A phenylalanine sits on a helix of tRNA pseudouridine synthase A from Dictyoglomus turgidum, near strands that mix oily side chains with tyrosines and lysines. That surface was the target for a 70-residue minibinder. All structures and binding changes here were computed with a prediction model, not measured.

Target sequence: MTNWKLEISYIGKDFYGFQKQPGKRTIQGELEKVLSFLFDEEIRVIGAGRTDTGVHALGQVVNFKSRGHKGFSCDKLHKVLNRLLPEDIKIKKVEIVDDSFHARYSAKRRWYIYVVYNNDERDLFLKDYSWWISREINRELLIFSANLFKGVHDFKNFCVTEDEDQTVIEVYESFWYFKKDLLIYFISAPFFLRKMVRFIVGSMVEIALGRKSLIELEDYLKEERKERFSVPAPPWGLYLFRVDY

Starting binder: MSEKDKFSLDLLFAILGLDKDNPYVVEIKERMDKNGGKISKEDFSKAAKKHGQDPEKFMPVYNQLVKYFQ

Predicted starting complex, target first:
Amino acid sequence: MTNWKLEISYIGKDFYGFQKQPGKRTIQGELEKVLSFLFDEEIRVIGAGRTDTGVHALGQVVNFKSRGHKGFSCDKLHKVLNRLLPEDIKIKKVEIVDDSFHARYSAKRRWYIYVVYNNDERDLFLKDYSWWISREINRELLIFSANLFKGVHDFKNFCVTEDEDQTVIEVYESFWYFKKDLLIYFISAPFFLRKMVRFIVGSMVEIALGRKSLIELEDYLKEERKERFSVPAPPWGLYLFRVDY
Amino acid sequence: MSEKDKFSLDLLFAILGLDKDNPYVVEIKERMDKNGGKISKEDFSKAAKKHGQDPEKFMPVYNQLVKYFQ
């Protein structure tokens, strides 16, 4: 068995997420189709992170196992995959890795970024790649609220949960970077729950627009609530940025 | 340039359809890093020509770089 590791990027706009779903166009589905054709066997692809419908990736990692190399070097497979995959998926790197490598379970940390464009006029080139907010955002409140999410918290109020989900997570990094009207949020943790980053960003934006308070946010991080603090931020501003092993 | 500036630059190129490993993108980033995060229109055009690209085709890219990194 050969274990192949791929680093990939994709524009999430025309996908129903990463995870394969019957009758829907997904990142996993497109990868498995092309790989199964090339290797002449049923290929199963494992992803480090399951990105939602419309969410992008700059550095998603996947792995798959094949019965042999089929005459592919890493360089040859890299080139062939980029010729055959649709324009909205790109292979960035191909490696052969140890049989024990698992894209999901071997990962030590995931990084996401979220892009807000804060200007009273929209930008045509950022339309599908950022959350446009036309009202003035209080940037100090973005900074303060991001700091509250850092560390160990129960994130049950900031995600979509299943009954058996572990919701206590250590967020390693949580900070904003501002470049003129481009407001970029960085967050890292060992793993993320469904819509978690989008709820976190939605919450910070609500606070920064003056609709919610830092005190309310602190309460939501300490106590179980029946309602969400905010609606989740739109998916087209979110990028799976990097996975560390 | 700072690591956060480098991340922001990679994101901007990706949004504009340019892969961070593209030799043209790599050269633009190197010139910007050496010049305090800025690049002149002339240097941008020289990098395009060096990699067989029409500089005028990429002027929208240059305009976005100026908007965010000048």

Each mutant was built on the current lead, initially the starting binder, and compared with it.

## Mutant 1: K4L

K4L, in the binder's first helix, was predicted to be harmful. It traded a charged side chain for an oily one, but neither version could be placed reliably on the target, so no contacts explained the difference.

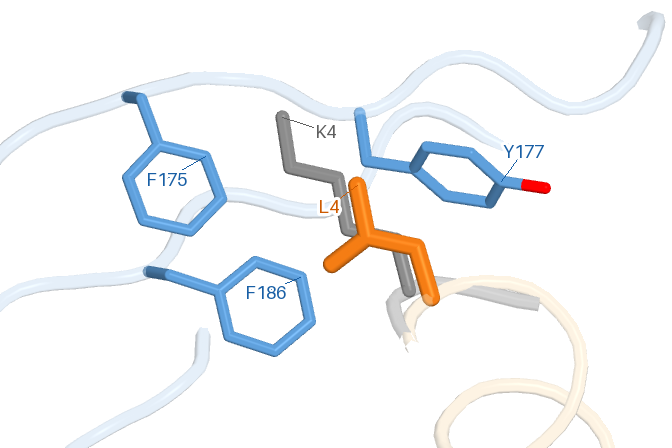
K4L near target F175, Y177 and F186, with the old side chain gray, the new one orange and target residues blue. Dashes in these pictures mark polar contacts in a single prediction; the text counts only contacts that most of the models share.

## Mutant 2: S8L and L11F

With S8L and L11F, the binder was predicted to bind far more tightly, and it became the current lead. Helix 1 now had a well-defined seat, with L8 against target K179 and L182, and F11 against target V115 and Y239. The larger nonpolar side chains probably covered these strands better, though their contributions could not be separated.

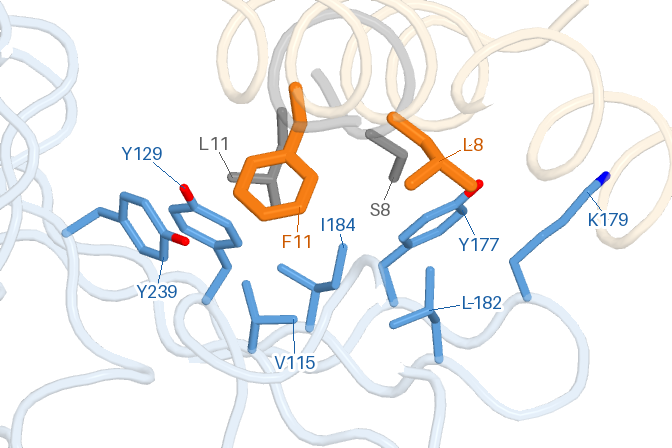
S8L and L11F with target V115, K179, L182 and Y239.

## Mutant 3: D5E

D5E was expected to hurt badly. In helix 1, D5 had formed a hydrogen bond to target Y177 and a salt bridge with target K179. Glutamate kept only the salt bridge, and binder L15 and L16 lost touch with target F125. Negative charge alone seemed insufficient: aspartate's shorter reach may have suited both partners at once.

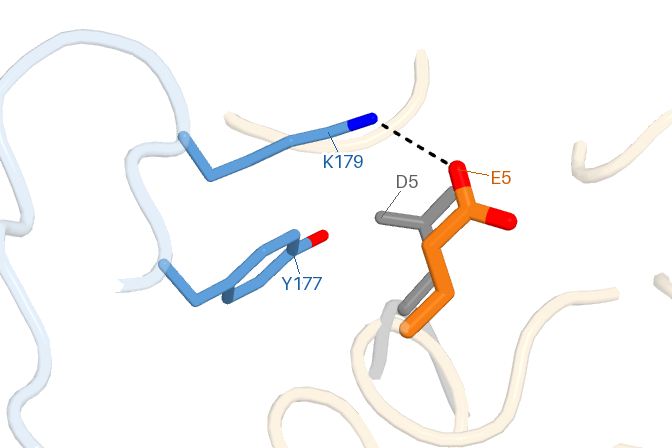
D5E beside target Y177 and K179.

## Mutant 4: D5K

Reversing the charge with D5K gave a binder predicted to bind much more weakly. The model could no longer dock it with confidence. A lysine here would face target K179, plausibly replacing aspartate's attraction with repulsion.

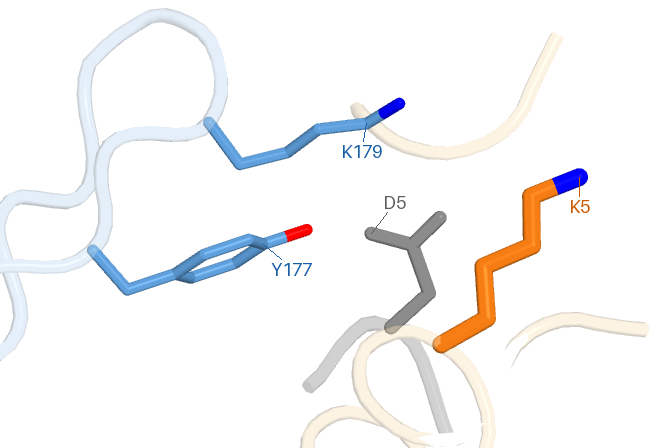
D5K beside target Y177 and K179.

## Mutant 5: L8D and K67R

Together, L8D and K67R were predicted to be very harmful. D8 lost leucine's hold on target K179 and L182. In helix 4, R67 kept the hydrogen bonds to target Y117 and K180, but its salt bridge moved from target D123 to D181. The binder shifted, and its D5 let go of target Y177. Placing a charge against an oily patch was a likely cost, but neither substitution was tested alone.

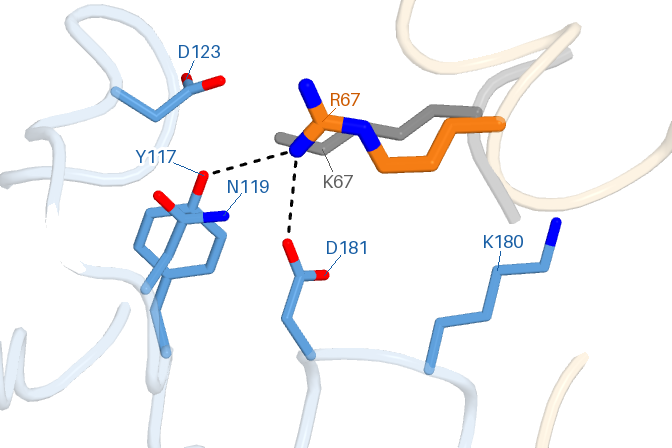
K67R among target Y117, D123, K180 and D181.

## Mutant 6: F7V and V61M

The pairing of F7V with V61M was expected to hurt. The ring of F7, in helix 1, had rested on target I113, I184, F186 and F241, whereas valine reached only the phenylalanines. In helix 4, M61 merely grazed target F125, where valine had packed. Either loss of nonpolar contact could have been responsible.

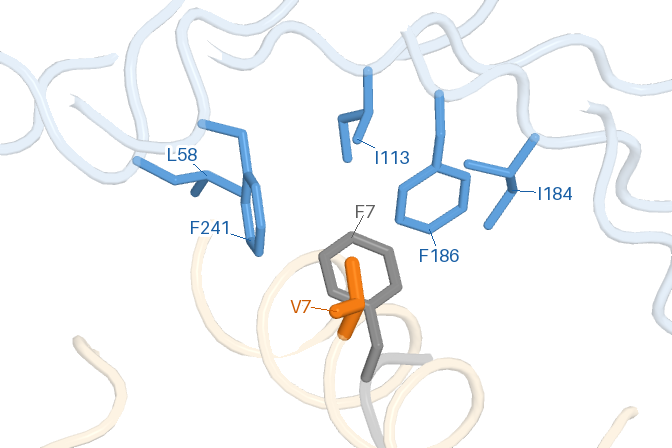
F7V with target I113, I184, F186 and F241.

## Mutant 7: Y68F

Y68F was predicted to be harmless but no real help, and the current lead stayed. Without its hydroxyl, this helix 4 ring left target K179 and K180 for Y117 and L126 while remaining on L182. The two arrangements appeared about equally good.

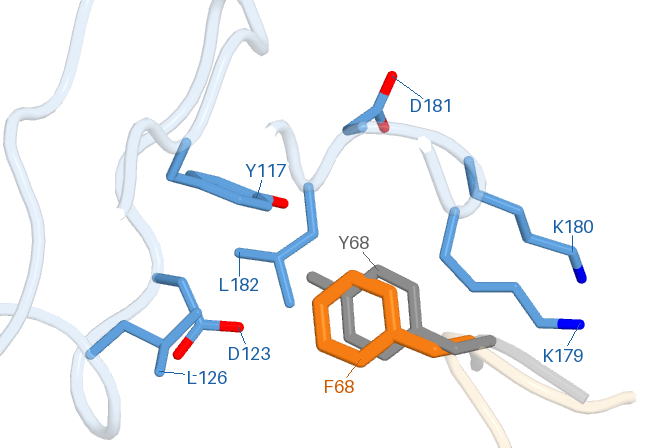
Y68F among target Y117, L126, K179, K180 and L182.

## Mutant 8: I15L and Y68F

Combining I15L with Y68F was expected to help slightly, and both entered the current lead. F68 made the same exchange of partners as before. In helix 1, L15 kept isoleucine's contacts with target F125 and Y129 and added Y239. Since Y68F alone had been neutral, the small gain may have come from leucine's different branching, by itself or together with F68.

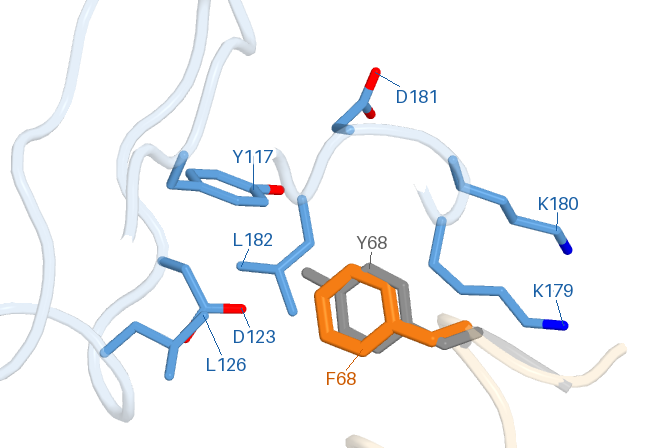
Y68F with target Y117, L126 and L182.

## Mutant 9: L9V

The L9V mutant was predicted to bind more tightly and took over as the current lead. Neither side chain at this helix 1 position touched the target consistently. Elsewhere, binder F11 lost contact with target L58, and binder K67 lost its backbone hydrogen bond to target K180. The contacts did not explain the improvement.

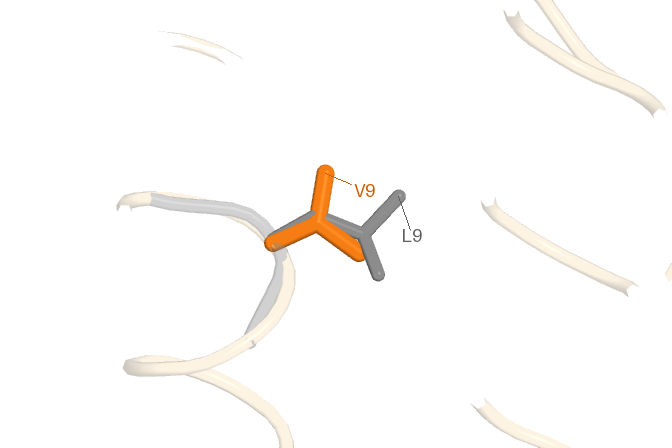
L9V, with no target residue close enough to draw.

## Mutant 10: L15R and Q64R

Introducing two arginines, L15R and Q64R, was predicted to be severely harmful. No dependable binding position remained. L15 had nestled against target F125, Y129 and Y239, while Q64 in helix 4 had hydrogen-bonded to target D123 and leaned on F125. Long, charged side chains may have fitted poorly around these rings, though the blame could not be divided.

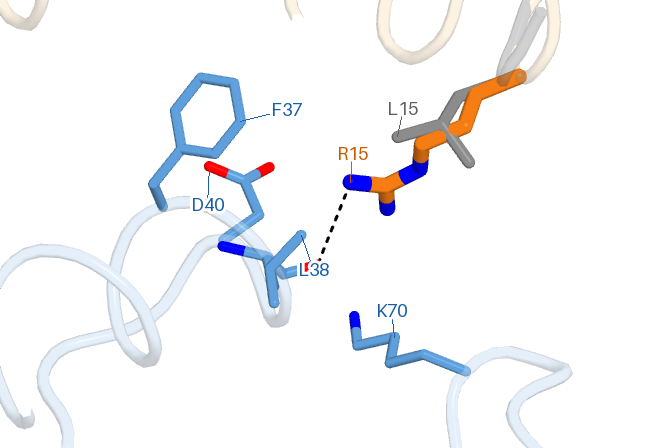
L15R, with the old binder laid onto the new pose, near target F37, L38, D40 and K70.

## Mutant 11: G17W and Q70D

Two loop substitutions, G17W and Q70D, were expected to make little difference and were not kept. Glycine had only brushed target K90. Tryptophan spread across target S9, Y10, I11, D88 and K90, with a backbone hydrogen bond to K90. D70 retained glutamine's backbone hydrogen bond to target K180. A broader footprint did not bring better predicted binding.

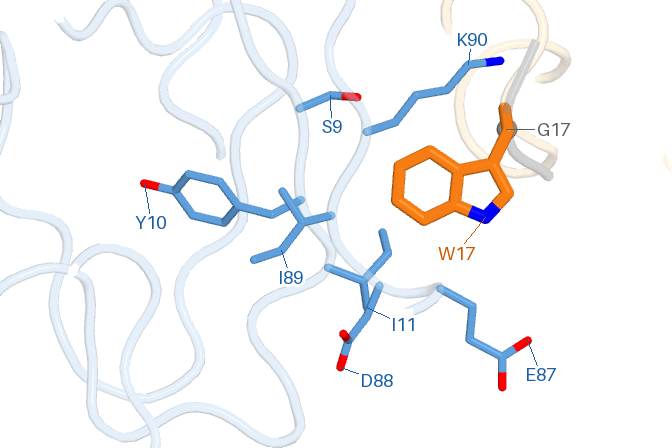
G17W with target S9, Y10, I11, D88 and K90.

## Mutant 12: K4T and Q64L

A binder carrying K4T and Q64L was predicted to bind more weakly. K4 had lain against target F175 and Y177, as lysine's long carbon chain allows, but the shorter threonine met only Y177. L64 stayed on target F125 and added L126, yet could not make glutamine's hydrogen bond to D123. Lost reach, lost polarity or both might have mattered.

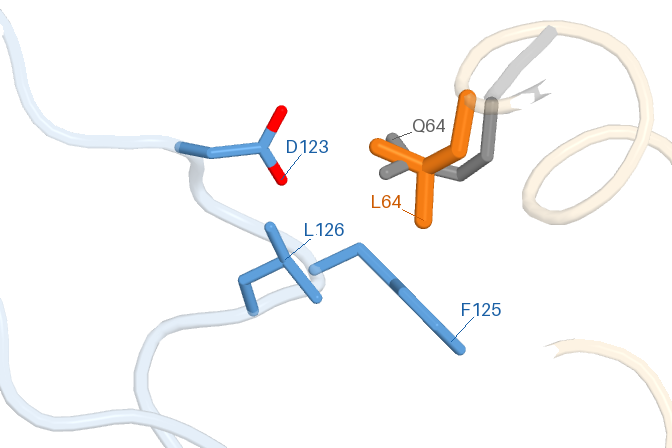
Q64L beside target D123, F125 and L126.

## Mutant 13: D5I and A14M

D5I with A14M was expected to hurt greatly, and the binder's placement became uncertain. Isoleucine could not reproduce aspartate's polar bonds to target Y177 and K179, consistent with the earlier failures at binder position 5. A14, also in helix 1, had only skimmed target L58, and the effect of enlarging it remained unknown.

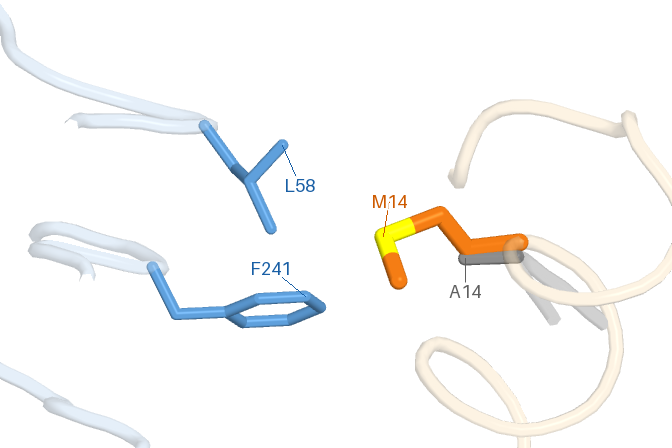
A14M, with the old binder laid onto the new pose, near target L58 and F241.

## Mutant 14: K4R and L15I

K4R and L15I were predicted to be roughly neutral together, so the current lead stood. R4 kept lysine's contacts with target F175 and Y177 and extended to F186. I15 held target F125 and Y129 but gave up Y239. A small gain may have offset a small loss, or both conservative changes may have mattered little.

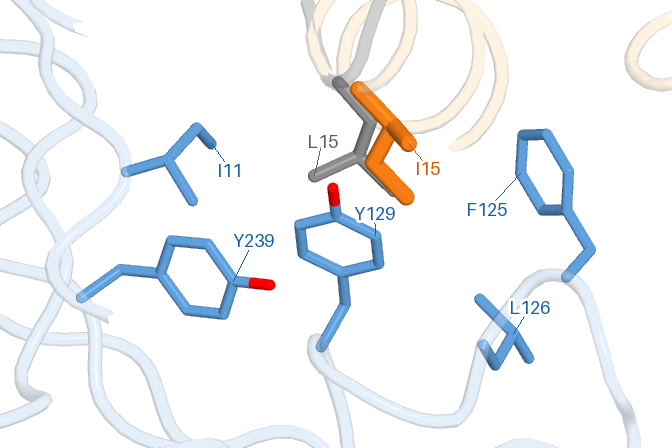
L15I among target F125, Y129 and Y239.

## Mutant 15: D5W and K67G

Much weaker binding was predicted for D5W with K67G, and the model found no convincing arrangement. Tryptophan removed the carboxylate that had engaged target Y177 and K179. Glycine removed the side chain that had bonded to target Y117 and D123, and it also tends to loosen helices. Both contacting helices probably lost a polar anchor.

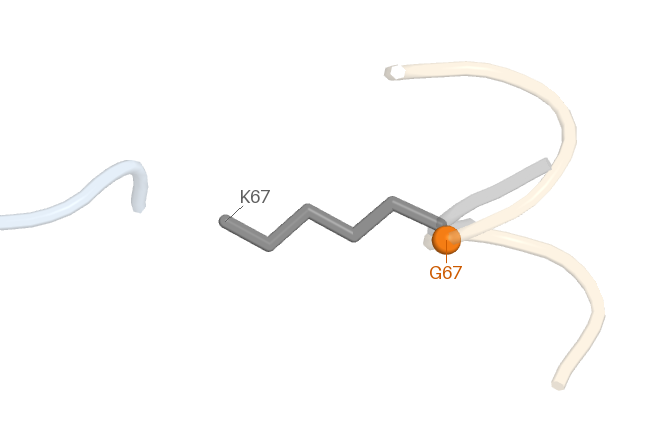
K67G, with the old binder laid onto the new pose and no target residue close enough to draw.

## Mutant 16: L16W and Q70D

L16W plus Q70D was expected to hurt. W16, in helix 1, rested on target F125 as leucine had, and D70 kept the backbone bond to target K180, but binder L15 slipped off target Y239. The bulky tryptophan may have disturbed its neighbor, although Q70D could not be ruled out.

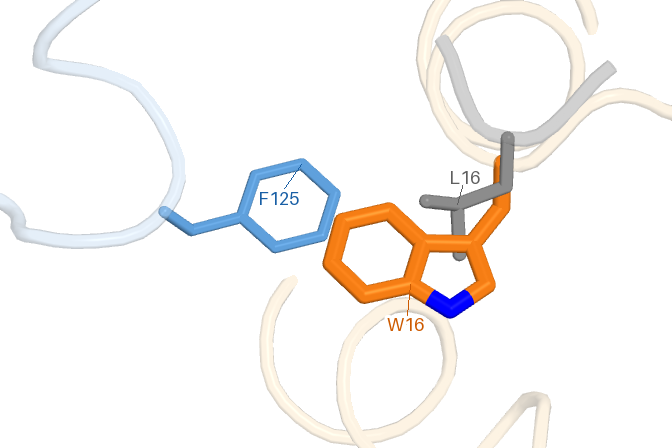
L16W beside target F125.

## Mutant 17: D5K and Q64A

D5K and Q64A were predicted to be strongly harmful, leaving no trustworthy pose. Lysine again replaced the partner of target Y177 and K179, while alanine could not supply glutamine's hydrogen bond to target D123 and offered less surface to F125. D5K alone had done similar damage to an earlier lead, so it probably sufficed here.

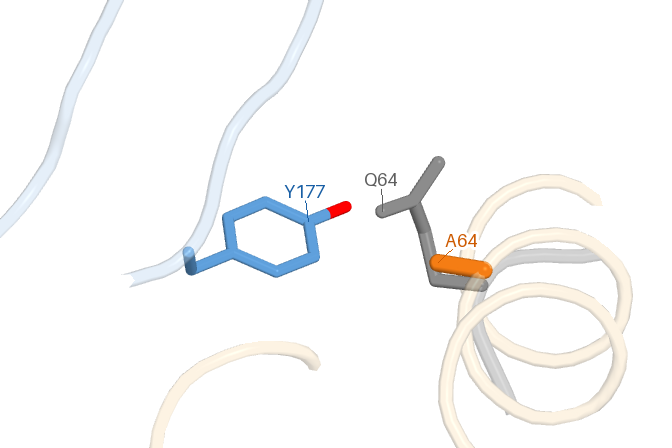
Q64A, with the old binder laid onto the new pose, near target Y177.

## The best design and what the target favored

Mutant 9 ranked best overall. It carried S8L, L9V, L11F, I15L and Y68F, had a confidently modelled interface, and was predicted to bind far more tightly than the start.

Final binder: MSEKDKFLVDFLFALLGLDKDNPYVVEIKERMDKNGGKISKEDFSKAAKKHGQDPEKFMPVYNQLVKFFQ

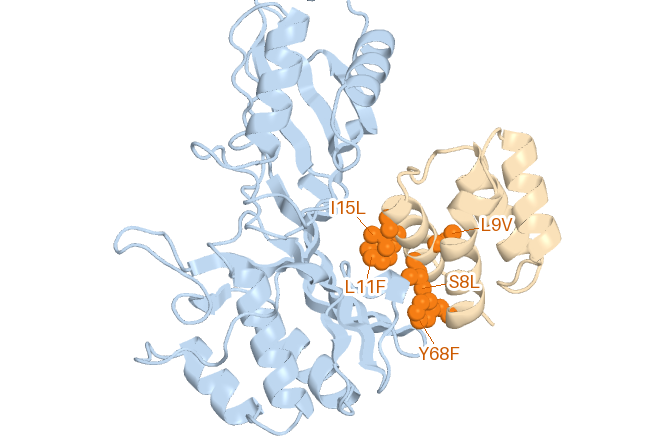
The final complex, with the target pale blue, the binder pale orange and side chains that differ from the start as orange spheres.

The predictions favored a nonpolar face on binder helix 1, with phenylalanines at 7 and 11 and leucine at 8 covering the target's strands. Binder L15, L16, P60 and Q64 gathered around target F125, the helical phenylalanine. Leucine or isoleucine served at binder position 15, phenylalanine or tyrosine at 68, and a long lysine or arginine at 4. Valine was preferred to leucine at 9, for no visible reason.

Among polar residues, the clearest preference was for aspartate at binder position 5, facing target Y177 and K179. Every mutant that replaced it fared far worse, even with glutamate. Binder Q64 and K67, both bonded to target D123, also seemed worth keeping, though they were changed only alongside other residues.

With the same caution about paired substitutions, the predictions argued against charges at binder positions 8 and 15, a small side chain at 7 and extra bulk at 16. Widening the contact from loop position 17 showed no predicted benefit.